# Substitutions in a nanobody directed against ParE

The surface covered by this nanobody lies on the plasmid stabilization system protein ParE from Acidaminobacter. It extends from the N-terminus across a helix and its following loop to nearby strands, and mixes hydrophobic side chains with polar and charged ones. All structures and binding effects described here were computed rather than measured.

Target sequence: MDNTFTIEYLPLAEEDIKTIFDYIRIDDPNTAVKILDQFDKKIDLLTNFPYMGAVPRDPYIAQMKYRFLVVETFLVFYVVMEELNKVEIRRVFNSKQKYDAFL

Starting nanobody: QVQLQESGGGLVQPGGSLRLSCAASGLTSSIIGMGWFRQAPGKEREFVAMIDFRVGYTDYADSVKGRFTISRDNGKNTVYLQMDSLKPEDTAVYYCAALVSTISDLGLPDPELSWGQGTQVTVSS

Here is the predicted structure of the unmutated complex.
Amino acid sequence: MDNTFTIEYLPLAEEDIKTIFDYIRIDDPNTAVKILDQFDKKIDLLTNFPYMGAVPRDPYIAQMKYRFLVVETFLVFYVVMEELNKVEIRRVFNSKQKYDAFL
Amino acid sequence: QVQLQESGGGLVQPGGSLRLSCAASGLTSSIIGMGWFRQAPGKEREFVAMIDFRVGYTDYADSVKGRFTISRDNGKNTVYLQMDSLKPEDTAVYYCAALVSTISDLGLPDPELSWGQGTQVTVSS
Repeated sequence: MDNTFTIEYLPLAEEDIKTIFDYIRIDDPNTAVKILDQFDKKIDLLTNFPYMGAVPRDPYIAQMKYRFLVVETFLVFYVVMEELNKVEIRRVFNSKQKYDAFL
Repeated sequence: QVQLQESGGGLVQPGGSLRLSCAASGLTSSIIGMGWFRQAPGKEREFVAMIDFRVGYTDYADSVKGRFTISRDNGKNTVYLQMDSLKPEDTAVYYCAALVSTISDLGLPDPELSWGQGTQVTVSS
């Protein structure tokens, strides 16, 4: 088995991150840059630890093979596609959002 | 807190073998996986091997596949790296890492890596 998974962001996940960055930088550009760095560093761990993310408590979401990482107040939802050697970043939500309807 | 103690490093000739051990102590019930990384002089730390405790997944860097084997002491938080057919390019400080799943300020599991102090492996040229 290959030792490195490729990380792929869905367009919606990229848009989610951009929206978060744009919202924060209005008042605090330094924090906005730091949060992007935190997303990058945490997500990069998935290349070697694809199963490190928590499984959502909702069994319907868990059956769809979603896992998530925590970055500050945000949740990064992803799936592991072993046969493709790929981790796919699907969405990024604030933890206060009702994200289960949008997965 | 989780503390990691590596052992088993040393000097070995090319083609030789070493077995590294990493024993975890402290809040070990929070460990969901363990692995090994290494750092050679002038290089960045690189992945070597991992074992996920929850799903049983193991993985290896391509450079060590077939030569290194990670294993876990059953029911405990000690992992081993059996290193066979050692080459000079395997010379590095080897670090044990543990994925420690603590509860974030959000009340959600938030795994982060915890690191050992490292053990030197030197393969003579």

Residues are numbered sequentially along each chain, without an antibody numbering scheme. In the starting model, the binder's CDR2 lay against target N3, F5 and F49 to Y51, while CDR3 reached from K42 and M52 to the region around V70. Each mutant was made from, and compared with, the best design so far, called the template.

## L108M and P109F

The CDR3 substitutions L108M and P109F were predicted to be strongly deleterious. In the template, binder L108 rested on target F68, V70 and L75, and P109 on target A54. The mutant could not be placed with confidence. Exchanging a branched side chain for a flexible one and removing a proline's backbone restraint may have unsettled the loop, but the effects could not be separated.

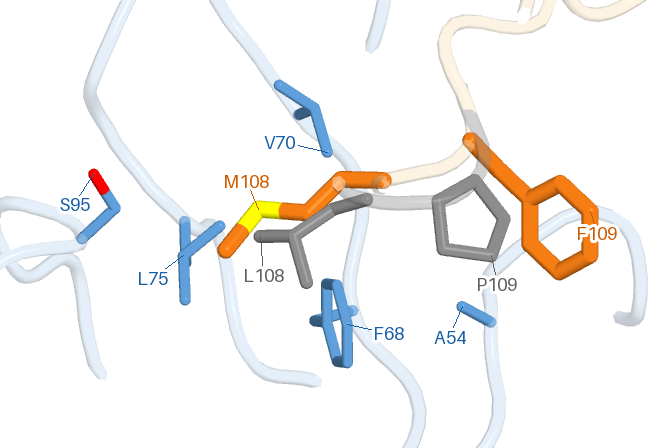
L108M and P109F near target A54, F68, V70 and L75, with old side chains gray, new ones orange and target residues blue. Throughout, dashed lines are the polar contacts of just the one model drawn; the text goes by what most predictions agree on, which may be fewer bonds.

## D59N

D59N, in CDR2, was predicted to be beneficial. The aspartate had touched target N3, whereas the asparagine only grazed T4, F5, T47 and N48; binder Y57 also gained contact with target E82. Such light contacts explain little, though removing a negative charge near target D2 may have helped. This mutant became the template.

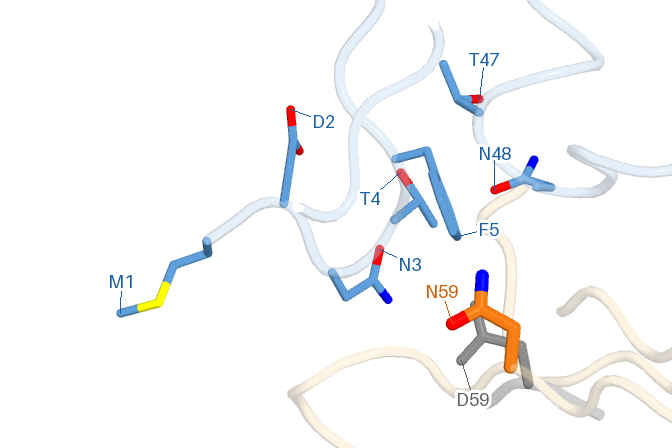
D59N with target N3, T4, F5, T47 and N48.

## Y57Q and L106I

Combining Y57Q in CDR2 with L106I in CDR3 had a beneficial predicted effect. Glutamine kept the tyrosine's contacts with target P50 and Y51 but lost F5 and E82. Isoleucine lay against target V70 and T73 instead of T73 and S95, while binder L108 left V70. Binder D62 also came against the like-charged target D2. The contacts offered no clear account of the gain, and both substitutions were carried forward.

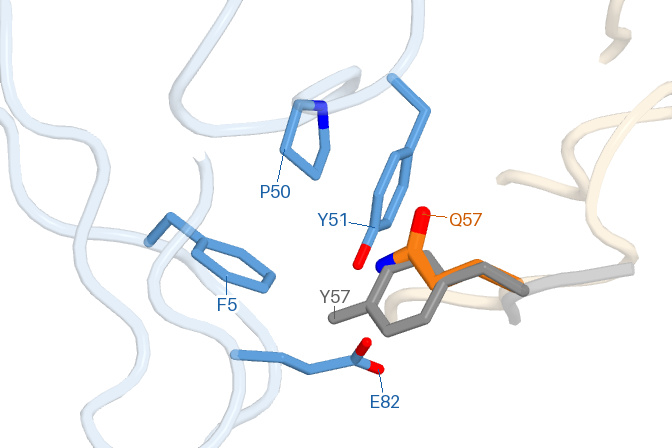
Y57Q with target F5, P50, Y51 and E82.

## M50Y and D110Q

M50Y in CDR2 and D110Q in CDR3 were together predicted to be deleterious. Tyrosine met target F49 as methionine had. Binder D110 had formed a salt bridge with target K42 and touched V70; the neutral glutamine kept only a hydrogen bond to K42, and binder P109 lost target A54. The missing charge pair was a plausible cause, although the bulkier tyrosine could have contributed.

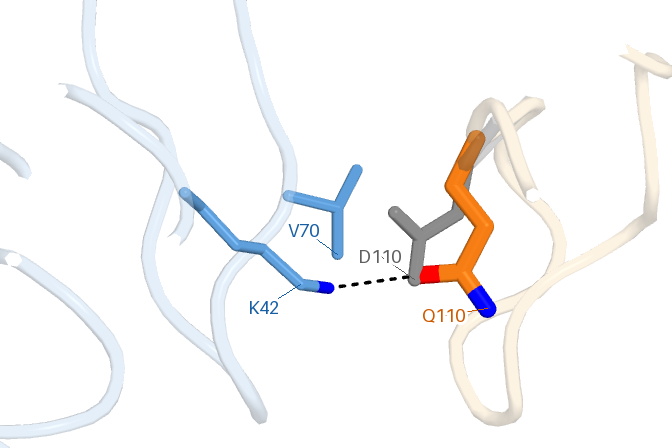
D110Q with target K42 and V70.

## R54S and D110N

A strongly deleterious effect was predicted for R54S with D110N. In CDR2, R54 had hydrogen-bonded to the backbone of target Y51 and M52, despite lying near the positively charged R67. The short serine made no lasting contact. Asparagine at binder position 110 reduced the K42 salt bridge to a hydrogen bond. Binder L108 regained target V70 and the P111 backbone bonded to K42, apparently without making up for the losses.

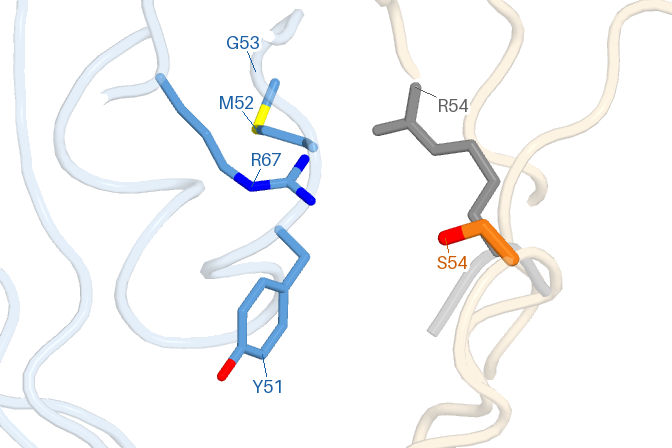
R54S with target Y51, M52, G53 and R67.

## Q57F and N59L

The CDR2 pair Q57F and N59L was predicted to be beneficial. Phenylalanine retained target P50 and Y51 and recovered F5 and E82. Leucine gave up the asparagine's hydrogen bond to the backbone of target N48 and instead nestled against T4, F5 and N48. The two nonpolar side chains probably formed a small hydrophobic cluster with target F5, though neither could be credited alone. The template now carried F57, L59 and I106.

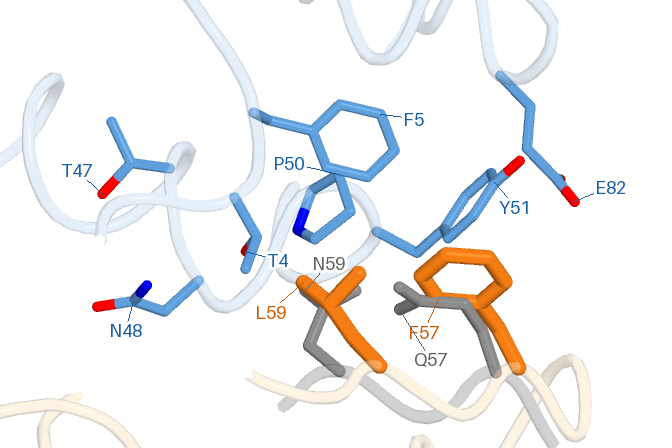
Q57F and N59L with target T4, F5, N48, P50, Y51 and E82.

## I32A and I106F

For I32A with I106F, the prediction was deleterious. Shortening I32 in CDR1 removed a marginal contact with target M52. Phenylalanine at binder position 106 added target L75 and S95 to V70 and T73, but binder R54 lost a hydrogen bond to the backbone of target G53. Wider contact thus brought no net gain; the ring may have fitted poorly, or I32 may have supported the binder's loops.

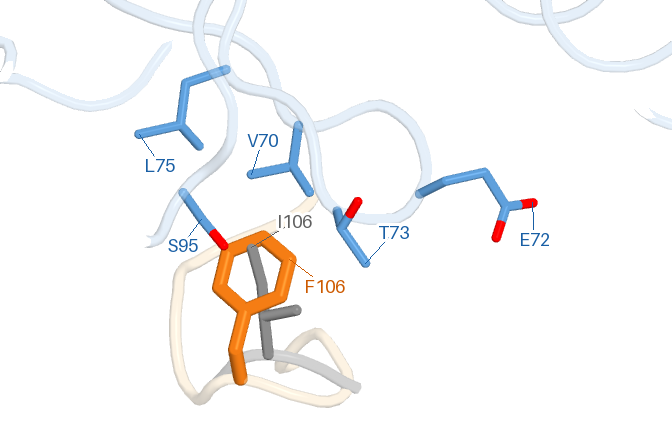
I106F with target V70, T73, L75 and S95.

## I106V and P111L

I106V and P111L, both in CDR3, were predicted to be strongly deleterious. Valine, a carbon shorter than isoleucine, kept target T73 but no longer reached V70. Leucine touched target M52 as proline had, and the bond from binder R54 to target G53 disappeared. These modest changes hardly accounted for the size of the effect, so lost proline rigidity may also have mattered.

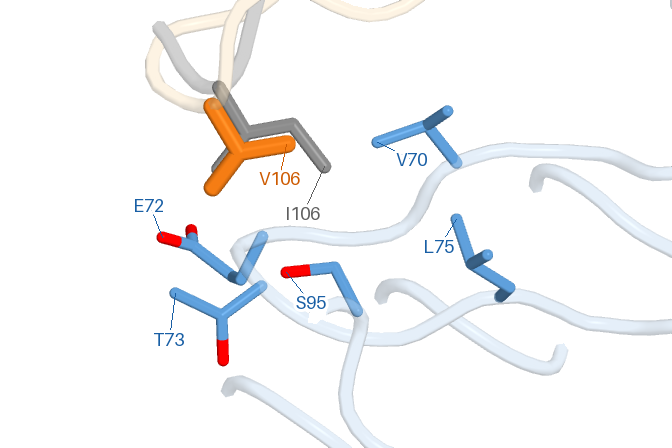
I106V with target V70, T73, L75 and S95.

## L59R and I106V

Pairing L59R with I106V gave a deleterious predicted effect. Arginine still touched target F5 and hydrogen-bonded to the N3 backbone, but gave up the leucine's packing on T4 and N48. Framework residue F47 of the binder also lost target T4. Valine again missed target V70, lying against T73 and S95. Both substitutions reduced nonpolar packing, and either could have been responsible.

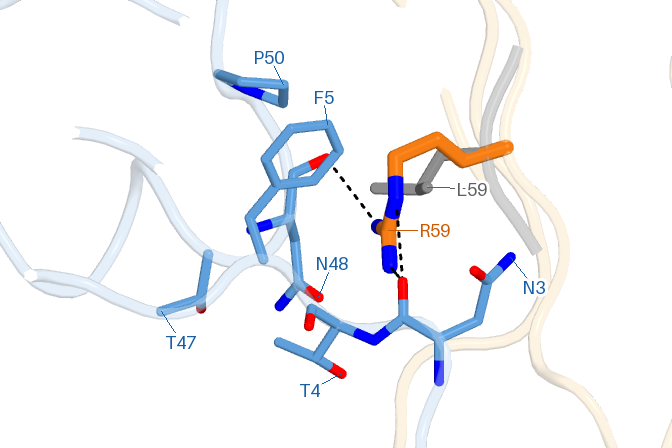
L59R with target N3, T4, F5 and N48.

## L59F

On its own, L59F was predicted to be strongly deleterious. Leucine had fitted against target T4, F5 and N48, but with phenylalanine no reliable binding mode emerged. Since both residues are hydrophobic, the size and rigid shape of the ring were the likely difficulty.

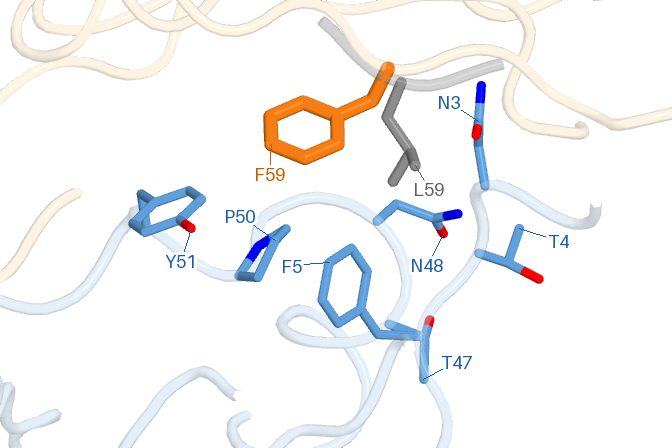
L59F with target T4, F5, T47 and N48.

## D52L and I106T

D52L in CDR2, together with I106T, was predicted to be strongly deleterious. Binder D52 had only brushed target Y51 and M52, whereas the leucine met L36 and D40 in a different binding orientation. The smaller, polar threonine made no stable contact in place of the isoleucine's with target V70 and T73. Because the whole binder had moved, these contacts could not show which substitution was the cause.

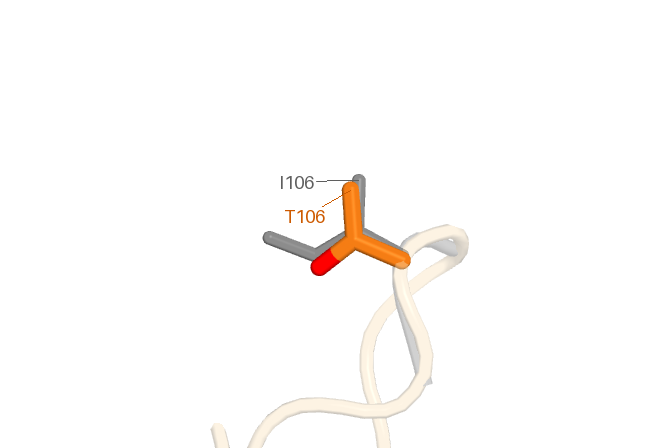
I106T with the old binder laid onto the new pose, where no target residue is close enough to be drawn.

## D110R

The charge reversal D110R had a strongly deleterious predicted effect. It removed the aspartate that paired with target K42 and touched V70, and the mutant's placement became uncertain. An arginine here would face the positively charged lysine, probably turning attraction into repulsion. As a single substitution, it gave the clearest evidence that binder position 110 mattered.

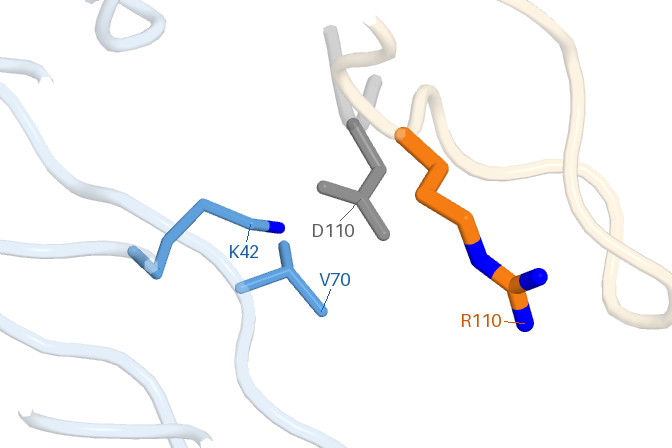
D110R laid onto the earlier design's pose, with target K42 and V70.

## L59W and D110G

The mutant carrying L59W and D110G was also predicted to be strongly deleterious, and it yielded no dependable model of the complex. Tryptophan put a still larger ring where leucine had met target T4, F5 and N48, while glycine could form no salt bridge with target K42. Either change might have sufficed.

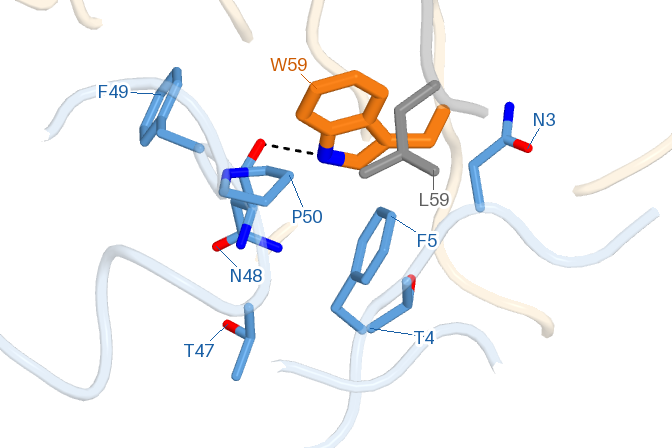
L59W with target T4, F5, N48 and P50.

## L59T and L99M

L59T with the CDR3 substitution L99M was predicted to be deleterious. Threonine touched target N48 and hydrogen-bonded to its backbone, but lost T4 and F5. Methionine preserved the leucine's contacts with target F49 and M52. Elsewhere, binder I32 settled against M52 and R54 lost its bond to target G53. Reduced packing at position 59 was the more visible cost, although it was not isolated.

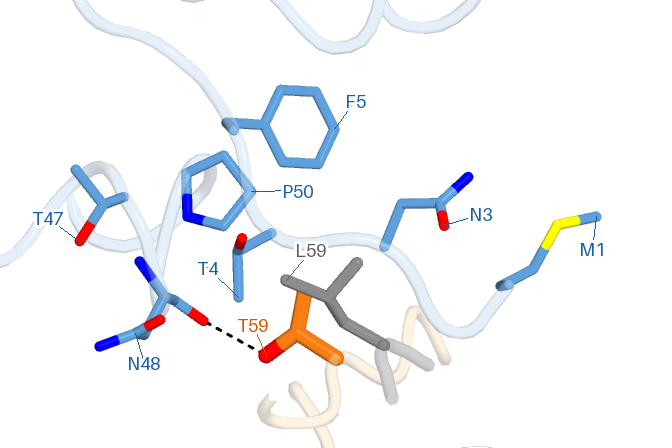
L59T with target T4, F5, T47 and N48.

## L59Y

The prediction for L59Y alone was strongly deleterious. Tyrosine kept target T4 and F5 but exchanged N48 for P50. Binder F47 lost target T4, and binder R54 lost its backbone hydrogen bonds to target M52 and G53. In keeping with L59F, the ring seemed too large to fit without disturbing neighboring contacts.

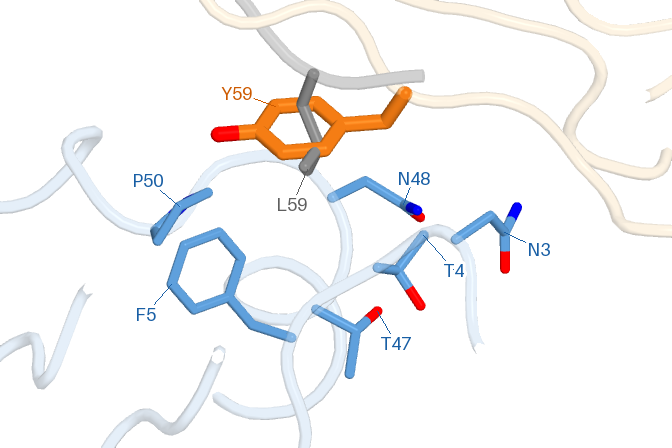
L59Y with target T4, F5, N48 and P50.

## P111W

P111W, in CDR3, was predicted to be deleterious. Proline had touched target M52, and tryptophan added K42 and L45. However, binder D110 lost target V70, and binder R54 its bond to target G53. The larger side chain appeared to gain its contacts at the expense of the surrounding fit.

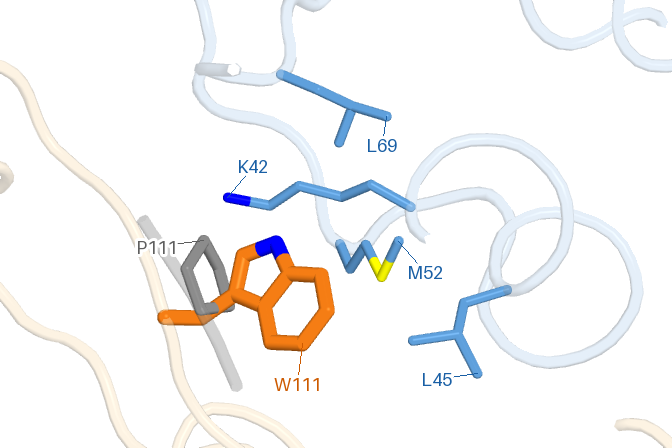
P111W with target K42, L45, M52 and L69.

## F57S and L59P

Together, F57S and L59P were predicted to be strongly deleterious. Serine maintained none of the ring's contacts with target F5, P50, Y51 and E82, and proline kept T4 and N48 but lost F5. The binder shifted, and its R54 no longer bonded to target G53. The hydrophobic cluster had presumably been dismantled, and proline may also have strained the CDR2 backbone.

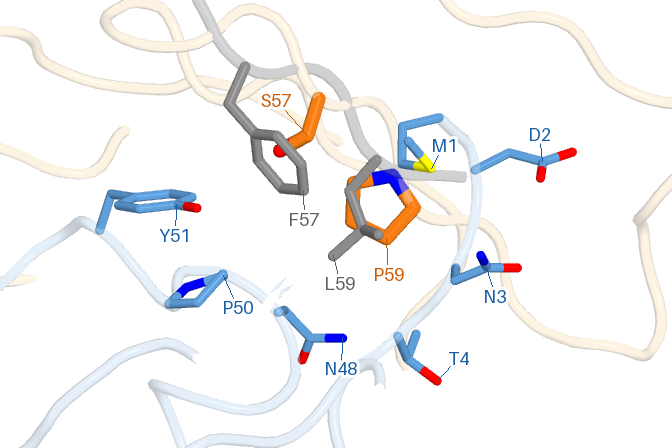
F57S and L59P with target T4, N48, P50 and Y51.

## The resulting design

The best design was the template established by Q57F and N59L. It differed from the start by Y57F, D59L and L106I, had a confidently modelled interface, and was predicted to bind far better.

Final nanobody: QVQLQESGGGLVQPGGSLRLSCAASGLTSSIIGMGWFRQAPGKEREFVAMIDFRVGFTLYADSVKGRFTISRDNGKNTVYLQMDSLKPEDTAVYYCAALVSTISDIGLPDPELSWGQGTQVTVSS

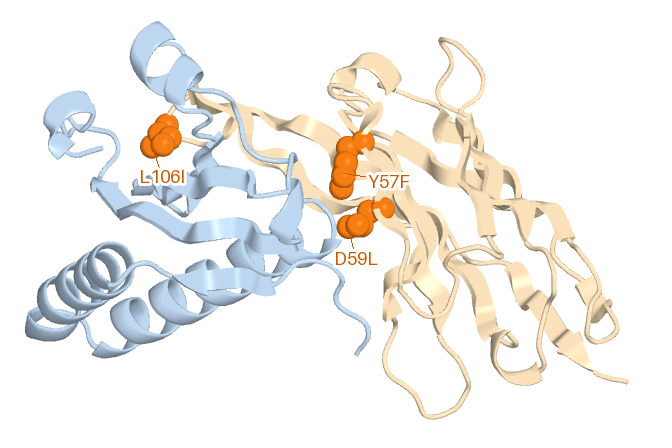
The final complex, with the target pale blue, the binder pale orange and side chains that differ from the start as orange spheres.

## What the ParE surface favors

The predictions favored nonpolar side chains of the appropriate size. Binder F57 covered target F5, P50 and Y51, although glutamine had been tolerated in an earlier template. Leucine suited binder position 59, against target T4, F5 and N48, while aromatic rings there were strongly disfavored. Binder I106 met target V70 and T73, and its smaller or larger replacements appeared only in deleterious pairs. Binder F37, M50, L99 and L113 surrounded target F49, and L108 covered target F68 and L75, though none was tested singly.

Among polar contacts, the models favored an acidic residue at binder position 110, opposite target K42, and probably the long R54 side chain that reached the target backbone from Y51 to G53. They argued against a positive charge facing K42, bulky replacements for the CDR3 prolines, and added contacts that came at the expense of neighboring ones.